Biochemist: The target is the OmpA family protein of Trabulsiella odontotermitis, possibly a single domain of it: NVSEIQLIGFTDAIGSRDANLRLSEARADTVRSLLIAQGIKPEMINNTMGQGVAQTAEGCGTRASQQDAGCNANSRRVDILVRGN

The starting nanobody, numbered sequentially, is: QVQLQESGGGLVQAGGSLRLSCAASGQTSRLKIMGWFRQAPGKEREFVALINLKSGRTYYADSVQGRFTISRDNAETTVYLQMNSLKPEDTAVYYCAAEAATPGVSYSFTPYWGQGTQVTVSS

Structure prediction before any mutation:
């Protein structure tokens, strides 16, 4: 059974560090809202946070014009970490 | 596909106020986050404010906290930035930004950007 859920947001490398931290936080909050709307009890979500630039964005281009390729797209995400009892 | 159109920029004296608007059009049903970034000449783009469209939760850069307010309309397709107590340091091109849930990919996001509107704060 699922007992704890953690939501961790990430960004690609485009933009400043502070911008990416705040954007990653907002992404995690969006997913939190989606899970609650789907019936997950809020108390099961014990952490909702942003970590800014994902490791998967290292080495991707930082120019917005170019790297819509999977490299940057994979970094614009929220990871859902689940723990059971 | 989402298009963002900013308006409301201009020239204002220090201490004054300005209100920016950003209207989203196109396939807006997947929009989740909207907000504002700015870029002054020779500097990297910096975060100003974001709002989660459904929850209404807001985020602000430290440099604008208490002076700027982001809000949204009831249809959740237009956001506003009320800028009070403006300083010359707020001079920049202000860009509307939005993020939509990526179709077919759970918990992933596609960014959209407007063309920018100039805000100039004179002393």
């Amino acid at each position: 059974n699922v007992s704890e859920i953690q939501l961790i947001g990430f960004t690609d490398a485009i933009g400043s560090r502070d911008a990416n931290l705040r954007l990653s936080e907002a992404r995690a909050d969006t997913v939190r809202s989606l899970l609650i709307a789907q019936g997950i009890k809020p108390e099961m979500i014990n952490n909702t946070m942003g970590q800014g630039v994902a490791q998967t964005a290292e080495g991707c281009g930082t120019r917005a014009s170019q790297q819509d390729a999977g490299c940057n797209a994979n970094s614009r995400r929220v990871d859902i970490l689940v723990r059971g009892n | 596909q989402v298009q963002l159109q900013e308006s409301g920029g201009g020239l204002v004296q220090a201490g004054g106020s300005l209100r920016l608007s950003c209207a989203a059009s196109g396939q807006t049903s997947r929009l989740k986050i909207m907000g504002w970034f700015r870029q002054a000449p020779g500097k990297e783009r910096e975060f100003v404010a974001l709002i989660n469209l459904k929850s209404g939760r807001t985020y602000y850069a430290d440099s604008v906290q208490g002076r700027f307010t982001i809000s949204r309309d009831n249809a959740e397709t237009t956001v506003y930035l009320q800028m009070n107590s403006l300083k010359p340091e707020d001079t920049a091109v202000y860009y509307c930004a939005a993020e939509a849930a990526t179709p077919g990919v759970s918990y992933s996001f596609t960014p959209y950007w407007g063309q920018g509107t100039q805000v100039t704060v004179s002393s």

Structural biologist: All the structures and binding outcomes here are computed, and none is measured.

Biochemist: What does the first trial do, with histidine in place of the nanobody's Tyr107?

Structural biologist: The modelled interface holds level with the reference, the best design so far. Like tyrosine, this CDR3 histidine lies against the target's Val31 and Ile80 and hydrogen-bonds backbone to backbone with its strand residue Val78. A smaller ring seems adequate, but the reference stays.

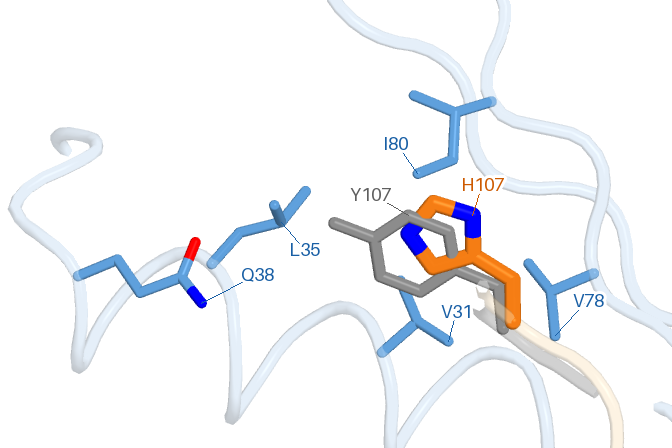
Histidine (orange, new) in place of Tyr107 (gray, old), with target Val31, Val78 and Ile80 in blue. The close-ups each come from a single predicted structure, whose polar contacts are dashed; some don't hold up in repeat predictions, and the text doesn't count them.

Biochemist: And valine in place of Ile33, in CDR1?

Structural biologist: The modelled interface deteriorates. Isoleucine rests on Ala26 and Arg27 of a target helix, whereas the valine variant cannot be placed reliably. The missing carbon may be needed for a snug fit.

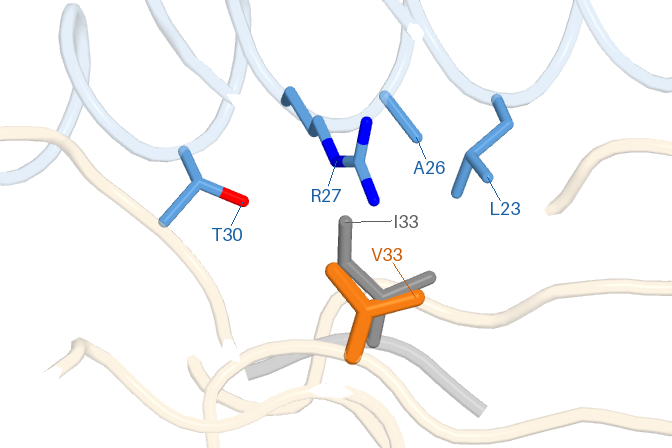
Valine in place of Ile33, near target Ala26 and Arg27.

Biochemist: What about arginine in place of Ile33, with isoleucine in place of Thr110?

Structural biologist: Again the modelled interface deteriorates, and the binding position is uncertain. Thr110 only grazes the target's Arg76, so I suspect the positive charge introduced near its Arg27, but this pair cannot settle that.

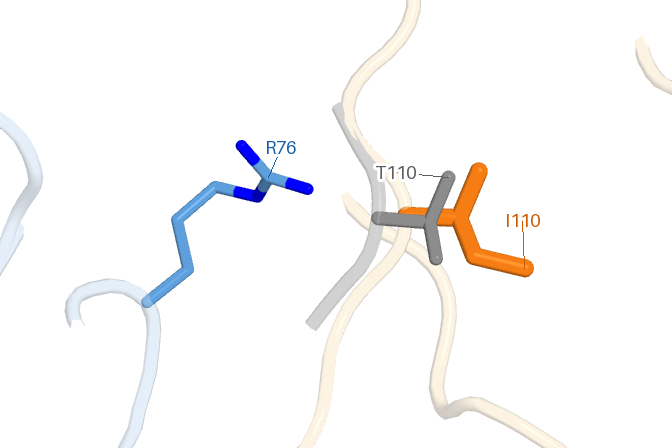
Isoleucine in place of Thr110, overlaid on the reference pose near target Arg76.

Biochemist: Glycine in place of Tyr107, together with isoleucine in place of Phe109?

Structural biologist: The modelled interface deteriorates sharply, with no dependable pose. In the reference, Phe109 lies against the target's Arg27, Thr30 and Val31 while its backbone bonds to Arg76. Both rings go at once, so either loss could be responsible.

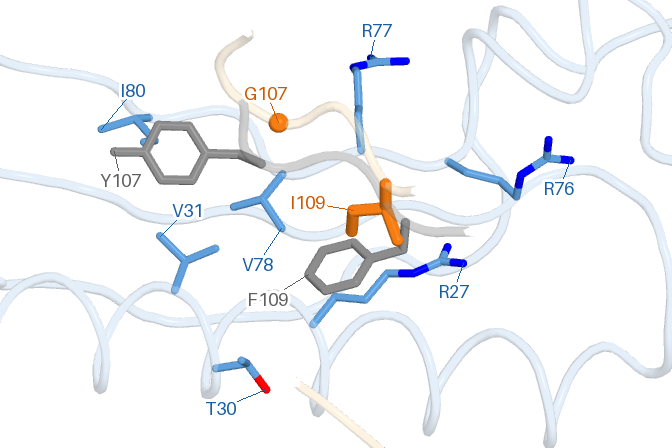
Glycine in place of Tyr107 and isoleucine in place of Phe109, near target Arg27, Val31 and Ile80.

Biochemist: How does asparagine fare in place of Tyr107?

Structural biologist: The modelled interface is essentially unchanged. Asparagine gives up the target's Val31 and Ile80, but keeps the backbone pairing with Val78 and adds another hydrogen bond to that backbone, which may compensate. Tyrosine stays.

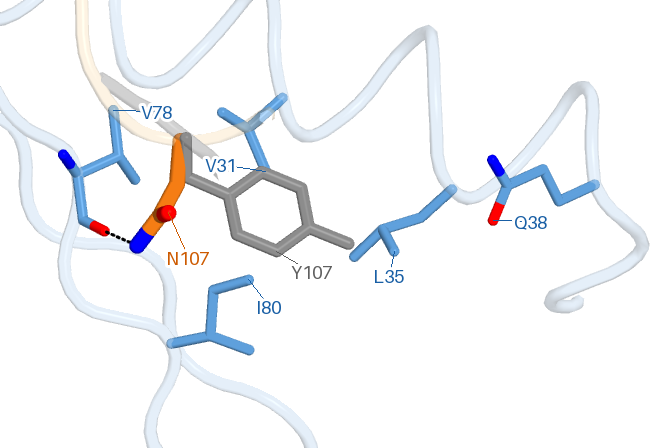
Asparagine in place of Tyr107, near target Val78.

Biochemist: In CDR2, what about methionine in place of Asn52?

Structural biologist: The modelled interface deteriorates. Asparagine hydrogen-bonds to Asp29 and Thr30 on the target helix, while the methionine variant has no trustworthy placement. Lost bonds or added length could explain it.

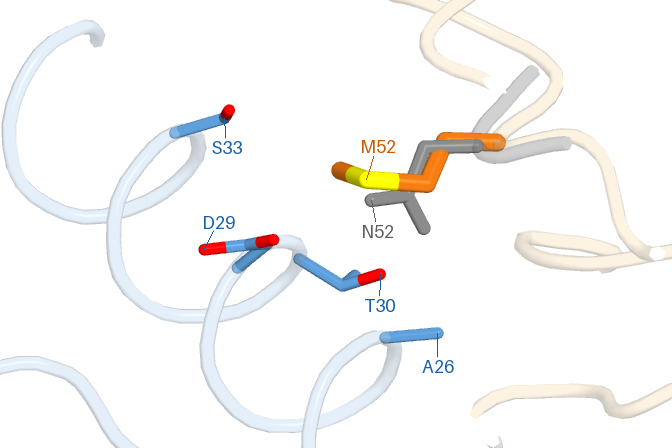
Methionine in place of Asn52, near target Asp29 and Thr30.

Biochemist: And phenylalanine in place of Asn52, plus glutamate in place of Ser108?

Structural biologist: Here the modelled interface deteriorates greatly, and the pose is unresolved. Neither Asn52's hydrogen bonds nor Ser108's bond to the target's Arg76 backbone can form as before. The ring may crowd the helix, though glutamate could also contribute.

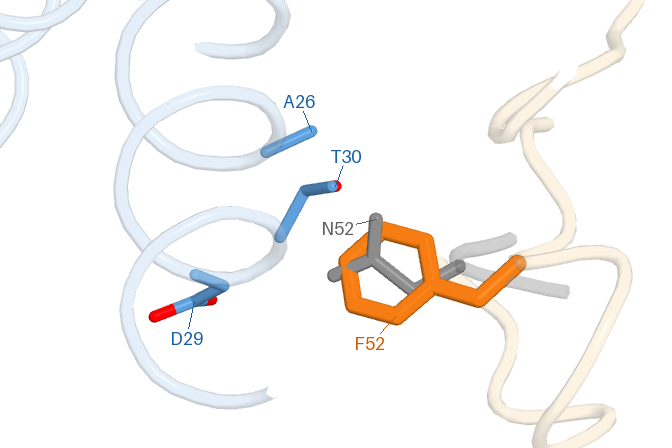
Phenylalanine in place of Asn52, near target Ala26, Asp29 and Thr30.

Biochemist: What follows from isoleucine in place of Arg57?

Structural biologist: The modelled interface stays about the same, so the reference stands. Arginine's salt bridge to the target's Asp29 gives way to a faint touch, suggesting that this charge pair is dispensable.

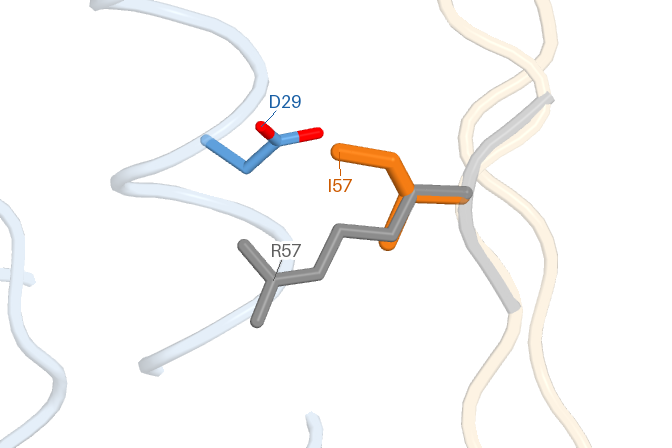
Isoleucine in place of Arg57, near target Asp29.

Biochemist: And alanine in place of Asn52?

Structural biologist: The modelled interface improves greatly, making this the reference. Alanine just brushes the target's Ala26, Asp29 and Thr30; asparagine's hydrogen bonds go, as does Arg57's salt bridge. However, the nanobody's Lys54 now reaches target Ser33, and its Tyr59 meets Arg22 and Glu25. I infer that a small side chain lets CDR2 settle against the helix, which also fits the methionine and phenylalanine results.

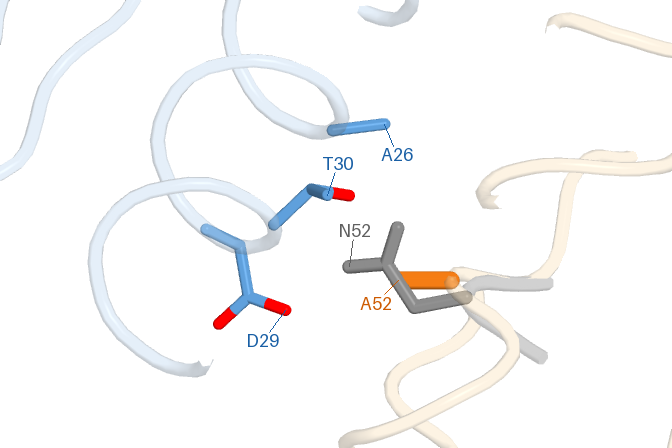
Alanine in place of Asn52, near target Ala26, Asp29 and Thr30.

Biochemist: What about leucine in place of Tyr107, with tryptophan in place of Ser108?

Structural biologist: The modelled interface deteriorates. Leucine keeps the backbone pairing but loses the target's Val31 and Ile80. Tryptophan contacts target Asn74 and Arg77, where serine now makes little contact. Neither substitution can be blamed separately.

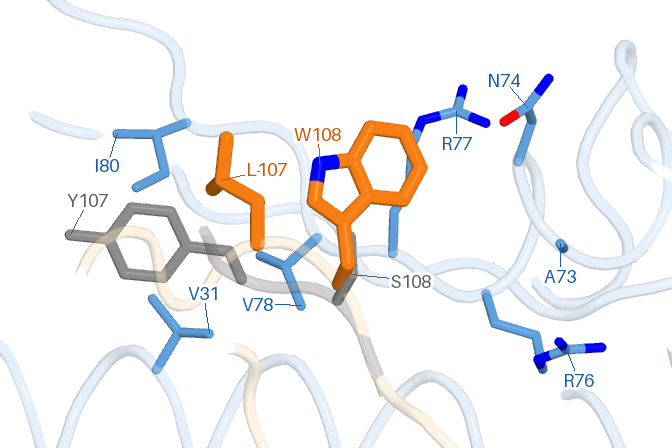
Leucine in place of Tyr107 and tryptophan in place of Ser108, near target Val31, Asn74, Arg77 and Ile80.

Biochemist: Phenylalanine in place of Leu50, in CDR2?

Structural biologist: With that, the modelled interface deteriorates. Both side chains lie against the target's Arg22 and Leu23, so the contacts don't explain it.

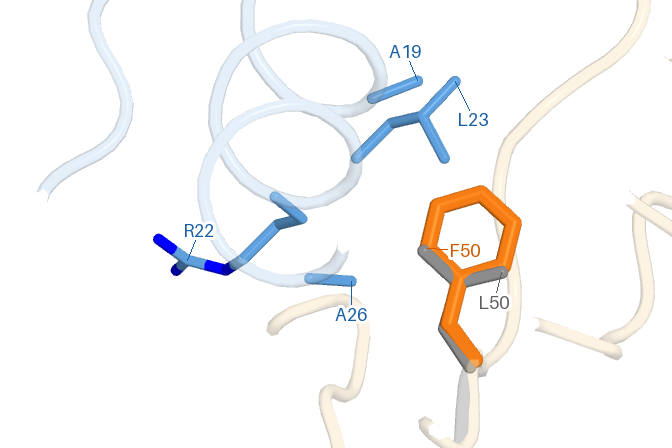
Phenylalanine in place of Leu50, near target Arg22 and Leu23.

Biochemist: And asparagine in place of Leu50?

Structural biologist: The modelled interface also deteriorates. Asparagine scarcely reaches those target residues, and the nanobody's Lys54 and Phe109 each lose a contact. The site seems to prefer leucine's shape and nonpolar surface over either an amide or a ring.

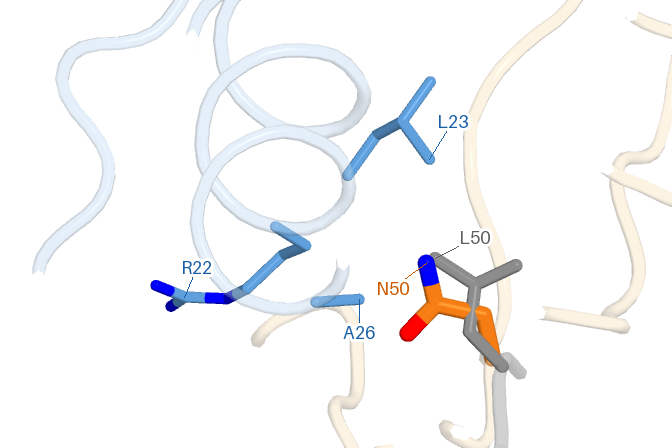
Asparagine in place of Leu50, near target Arg22, Leu23 and Ala26.

Biochemist: What does glycine in place of Tyr107 do alone?

Structural biologist: The modelled interface deteriorates steeply. The backbone bond to target Val78 survives, but contact with Val31 and Ile80 is gone. Since asparagine was tolerated in the earlier reference, the cause may be glycine's flexibility, or having no side chain to compensate.

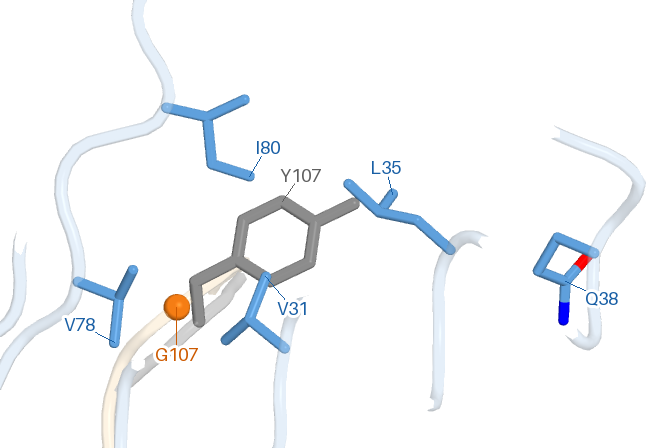
Glycine in place of Tyr107, near target Val31, Val78 and Ile80.

Biochemist: And tyrosine in place of Phe109?

Structural biologist: The modelled interface deteriorates markedly. Tyrosine keeps the backbone bonds to target Arg76 and adds a hydrogen bond to the Arg27 backbone, but loses Thr30. The hydroxyl probably fits poorly between helix and strand, despite finding a partner.

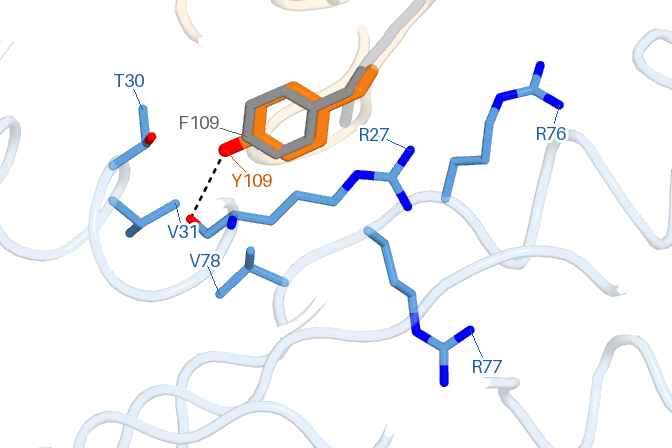
Tyrosine in place of Phe109, near target Arg27, Thr30 and Arg76.

Biochemist: What about arginine in place of Ile33 by itself?

Structural biologist: The modelled interface deteriorates severely, leaving no reliable pose. A long, positive side chain presumably suits the spot on target Ala26 and Arg27 badly. Given the valine result too, isoleucine's size and shape appear to matter.

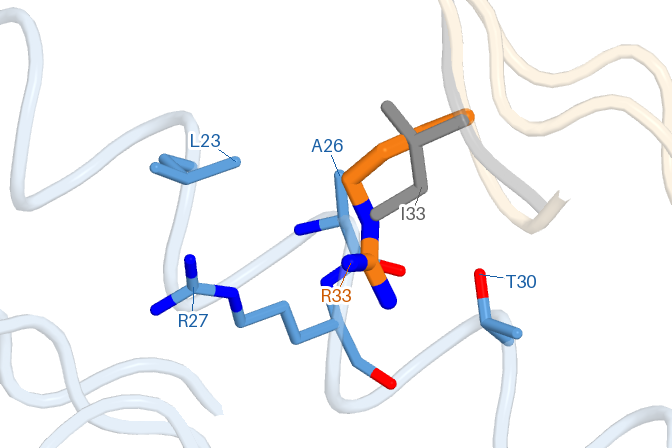
Arginine in place of Ile33, overlaid on the reference pose near target Ala26 and Arg27.

Biochemist: And arginine in place of Tyr107?

Structural biologist: The modelled interface deteriorates. Arginine keeps the backbone pairing and touches the target's Val78 and Ile80, but not Val31. This nonpolar patch may take neutral side chains more readily than a full charge.

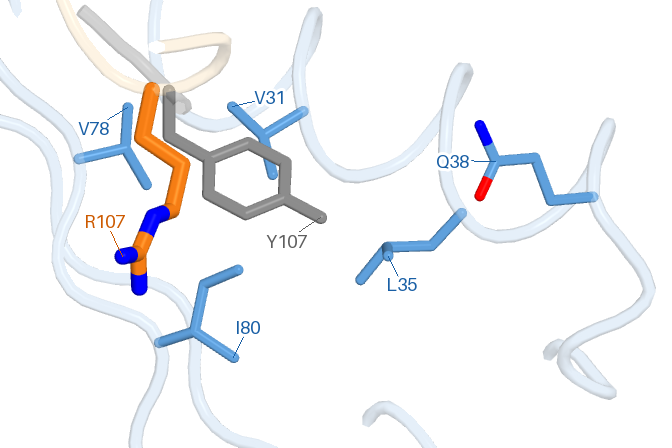
Arginine in place of Tyr107, near target Val31, Val78 and Ile80.

Biochemist: How about arginine in place of Lys32, with leucine in place of Lys54?

Structural biologist: The modelled interface improves, and both substitutions enter the reference. Arginine rests on target Thr30, as lysine did. Leucine keeps target Ser33 and adds Leu34, a plausible hydrophobic gain, though the pair prevents crediting either alone.

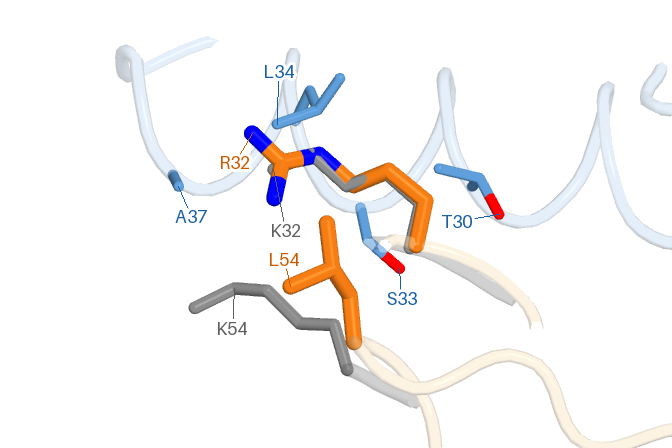
Arginine in place of Lys32 and leucine in place of Lys54, near target Thr30, Ser33 and Leu34.

Biochemist: And isoleucine in place of Ser108?

Structural biologist: The modelled interface improves, so this becomes the reference. Isoleucine only skims the target, around Ala73 and Asn74 as well as serine's neighbours Arg76 and Arg77. But the nanobody's Ser106 now touches target Arg77 and hydrogen-bonds to Asp79, while its Tyr107 reaches Leu34. Some contact with target Arg22 and Leu23 is lost. The branched side chain may favor an extended CDR3 along the strand.

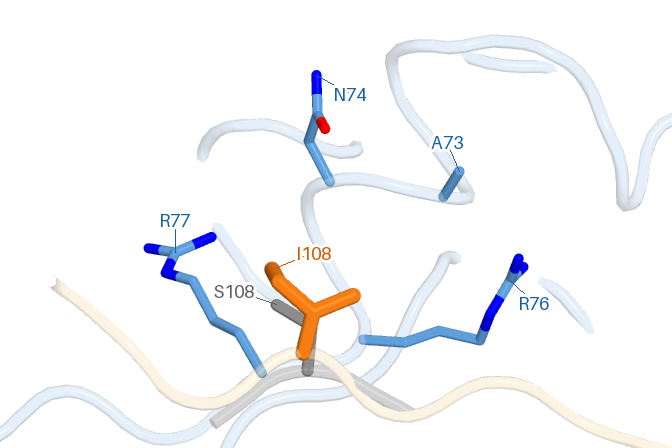
Isoleucine in place of Ser108, near target Ala73, Asn74, Arg76 and Arg77.

Biochemist: What about tyrosine in place of Leu54, with aspartate in place of Glu99?

Structural biologist: The modelled interface is much the same, and neither is kept. Tyrosine adds target Ala37 to Ser33 and Leu34, and aspartate preserves the salt bridge to target Arg27. The nanobody's Ser106, Tyr107 and Phe109 each lose a contact, perhaps offsetting any gain.

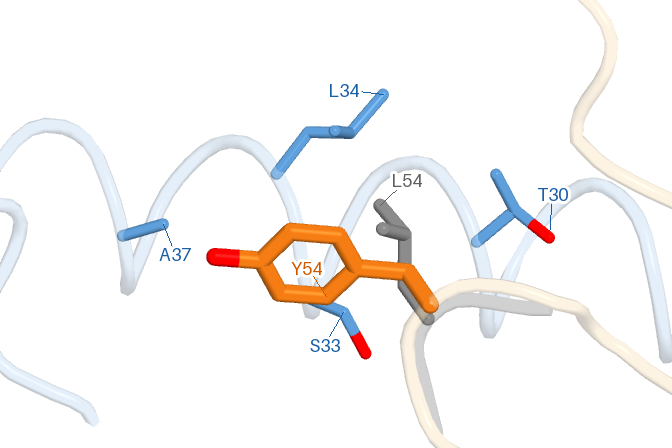
Tyrosine in place of Leu54, near target Ser33, Leu34 and Ala37.

Biochemist: Which design is best overall?

Structural biologist: The one carrying Arg32, Ala52, Leu54 and Ile108. Its modelled interface is confidently predicted and improves greatly on the start. The sequence is: QVQLQESGGGLVQAGGSLRLSCAASGQTSRLRIMGWFRQAPGKEREFVALIALLSGRTYYADSVQGRFTISRDNAETTVYLQMNSLKPEDTAVYYCAAEAATPGVSYIFTPYWGQGTQVTVSS

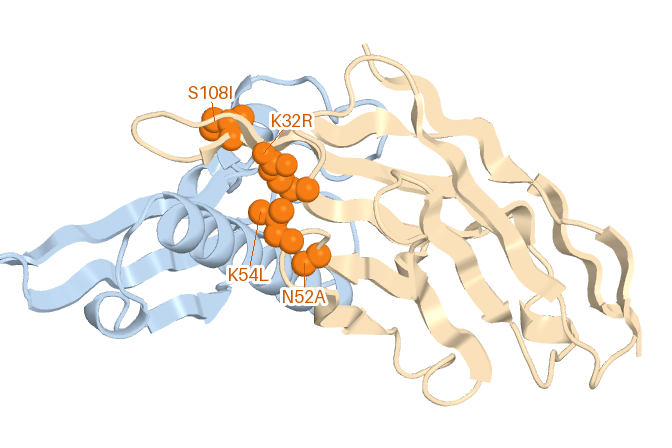
The final complex, with the target pale blue, the nanobody pale orange and the side chains changed from the start as orange spheres.

Biochemist: So what does this target want from a binder?

Structural biologist: The predictions favor covering its helix from Arg22 to Leu34 while pairing backbones at its Arg76 and Val78. Along the helix, the nanobody does best with isoleucine at 33, leucine at 50, small alanine at 52, and Leu54 accompanied by Arg32. An acidic residue at 99 pairs with target Arg27. Along the strand, the predictions favor phenylalanine at 109, isoleucine at 108 and a neutral side chain at 107 that either covers nonpolar surface or bonds to the target backbone.

They disfavor bulk at 52, valine or arginine at 33, a ring or amide at 50, glycine or arginine at 107, and a hydroxyl on the ring at 109. Close fit appears to matter more here than additional hydrogen bonds.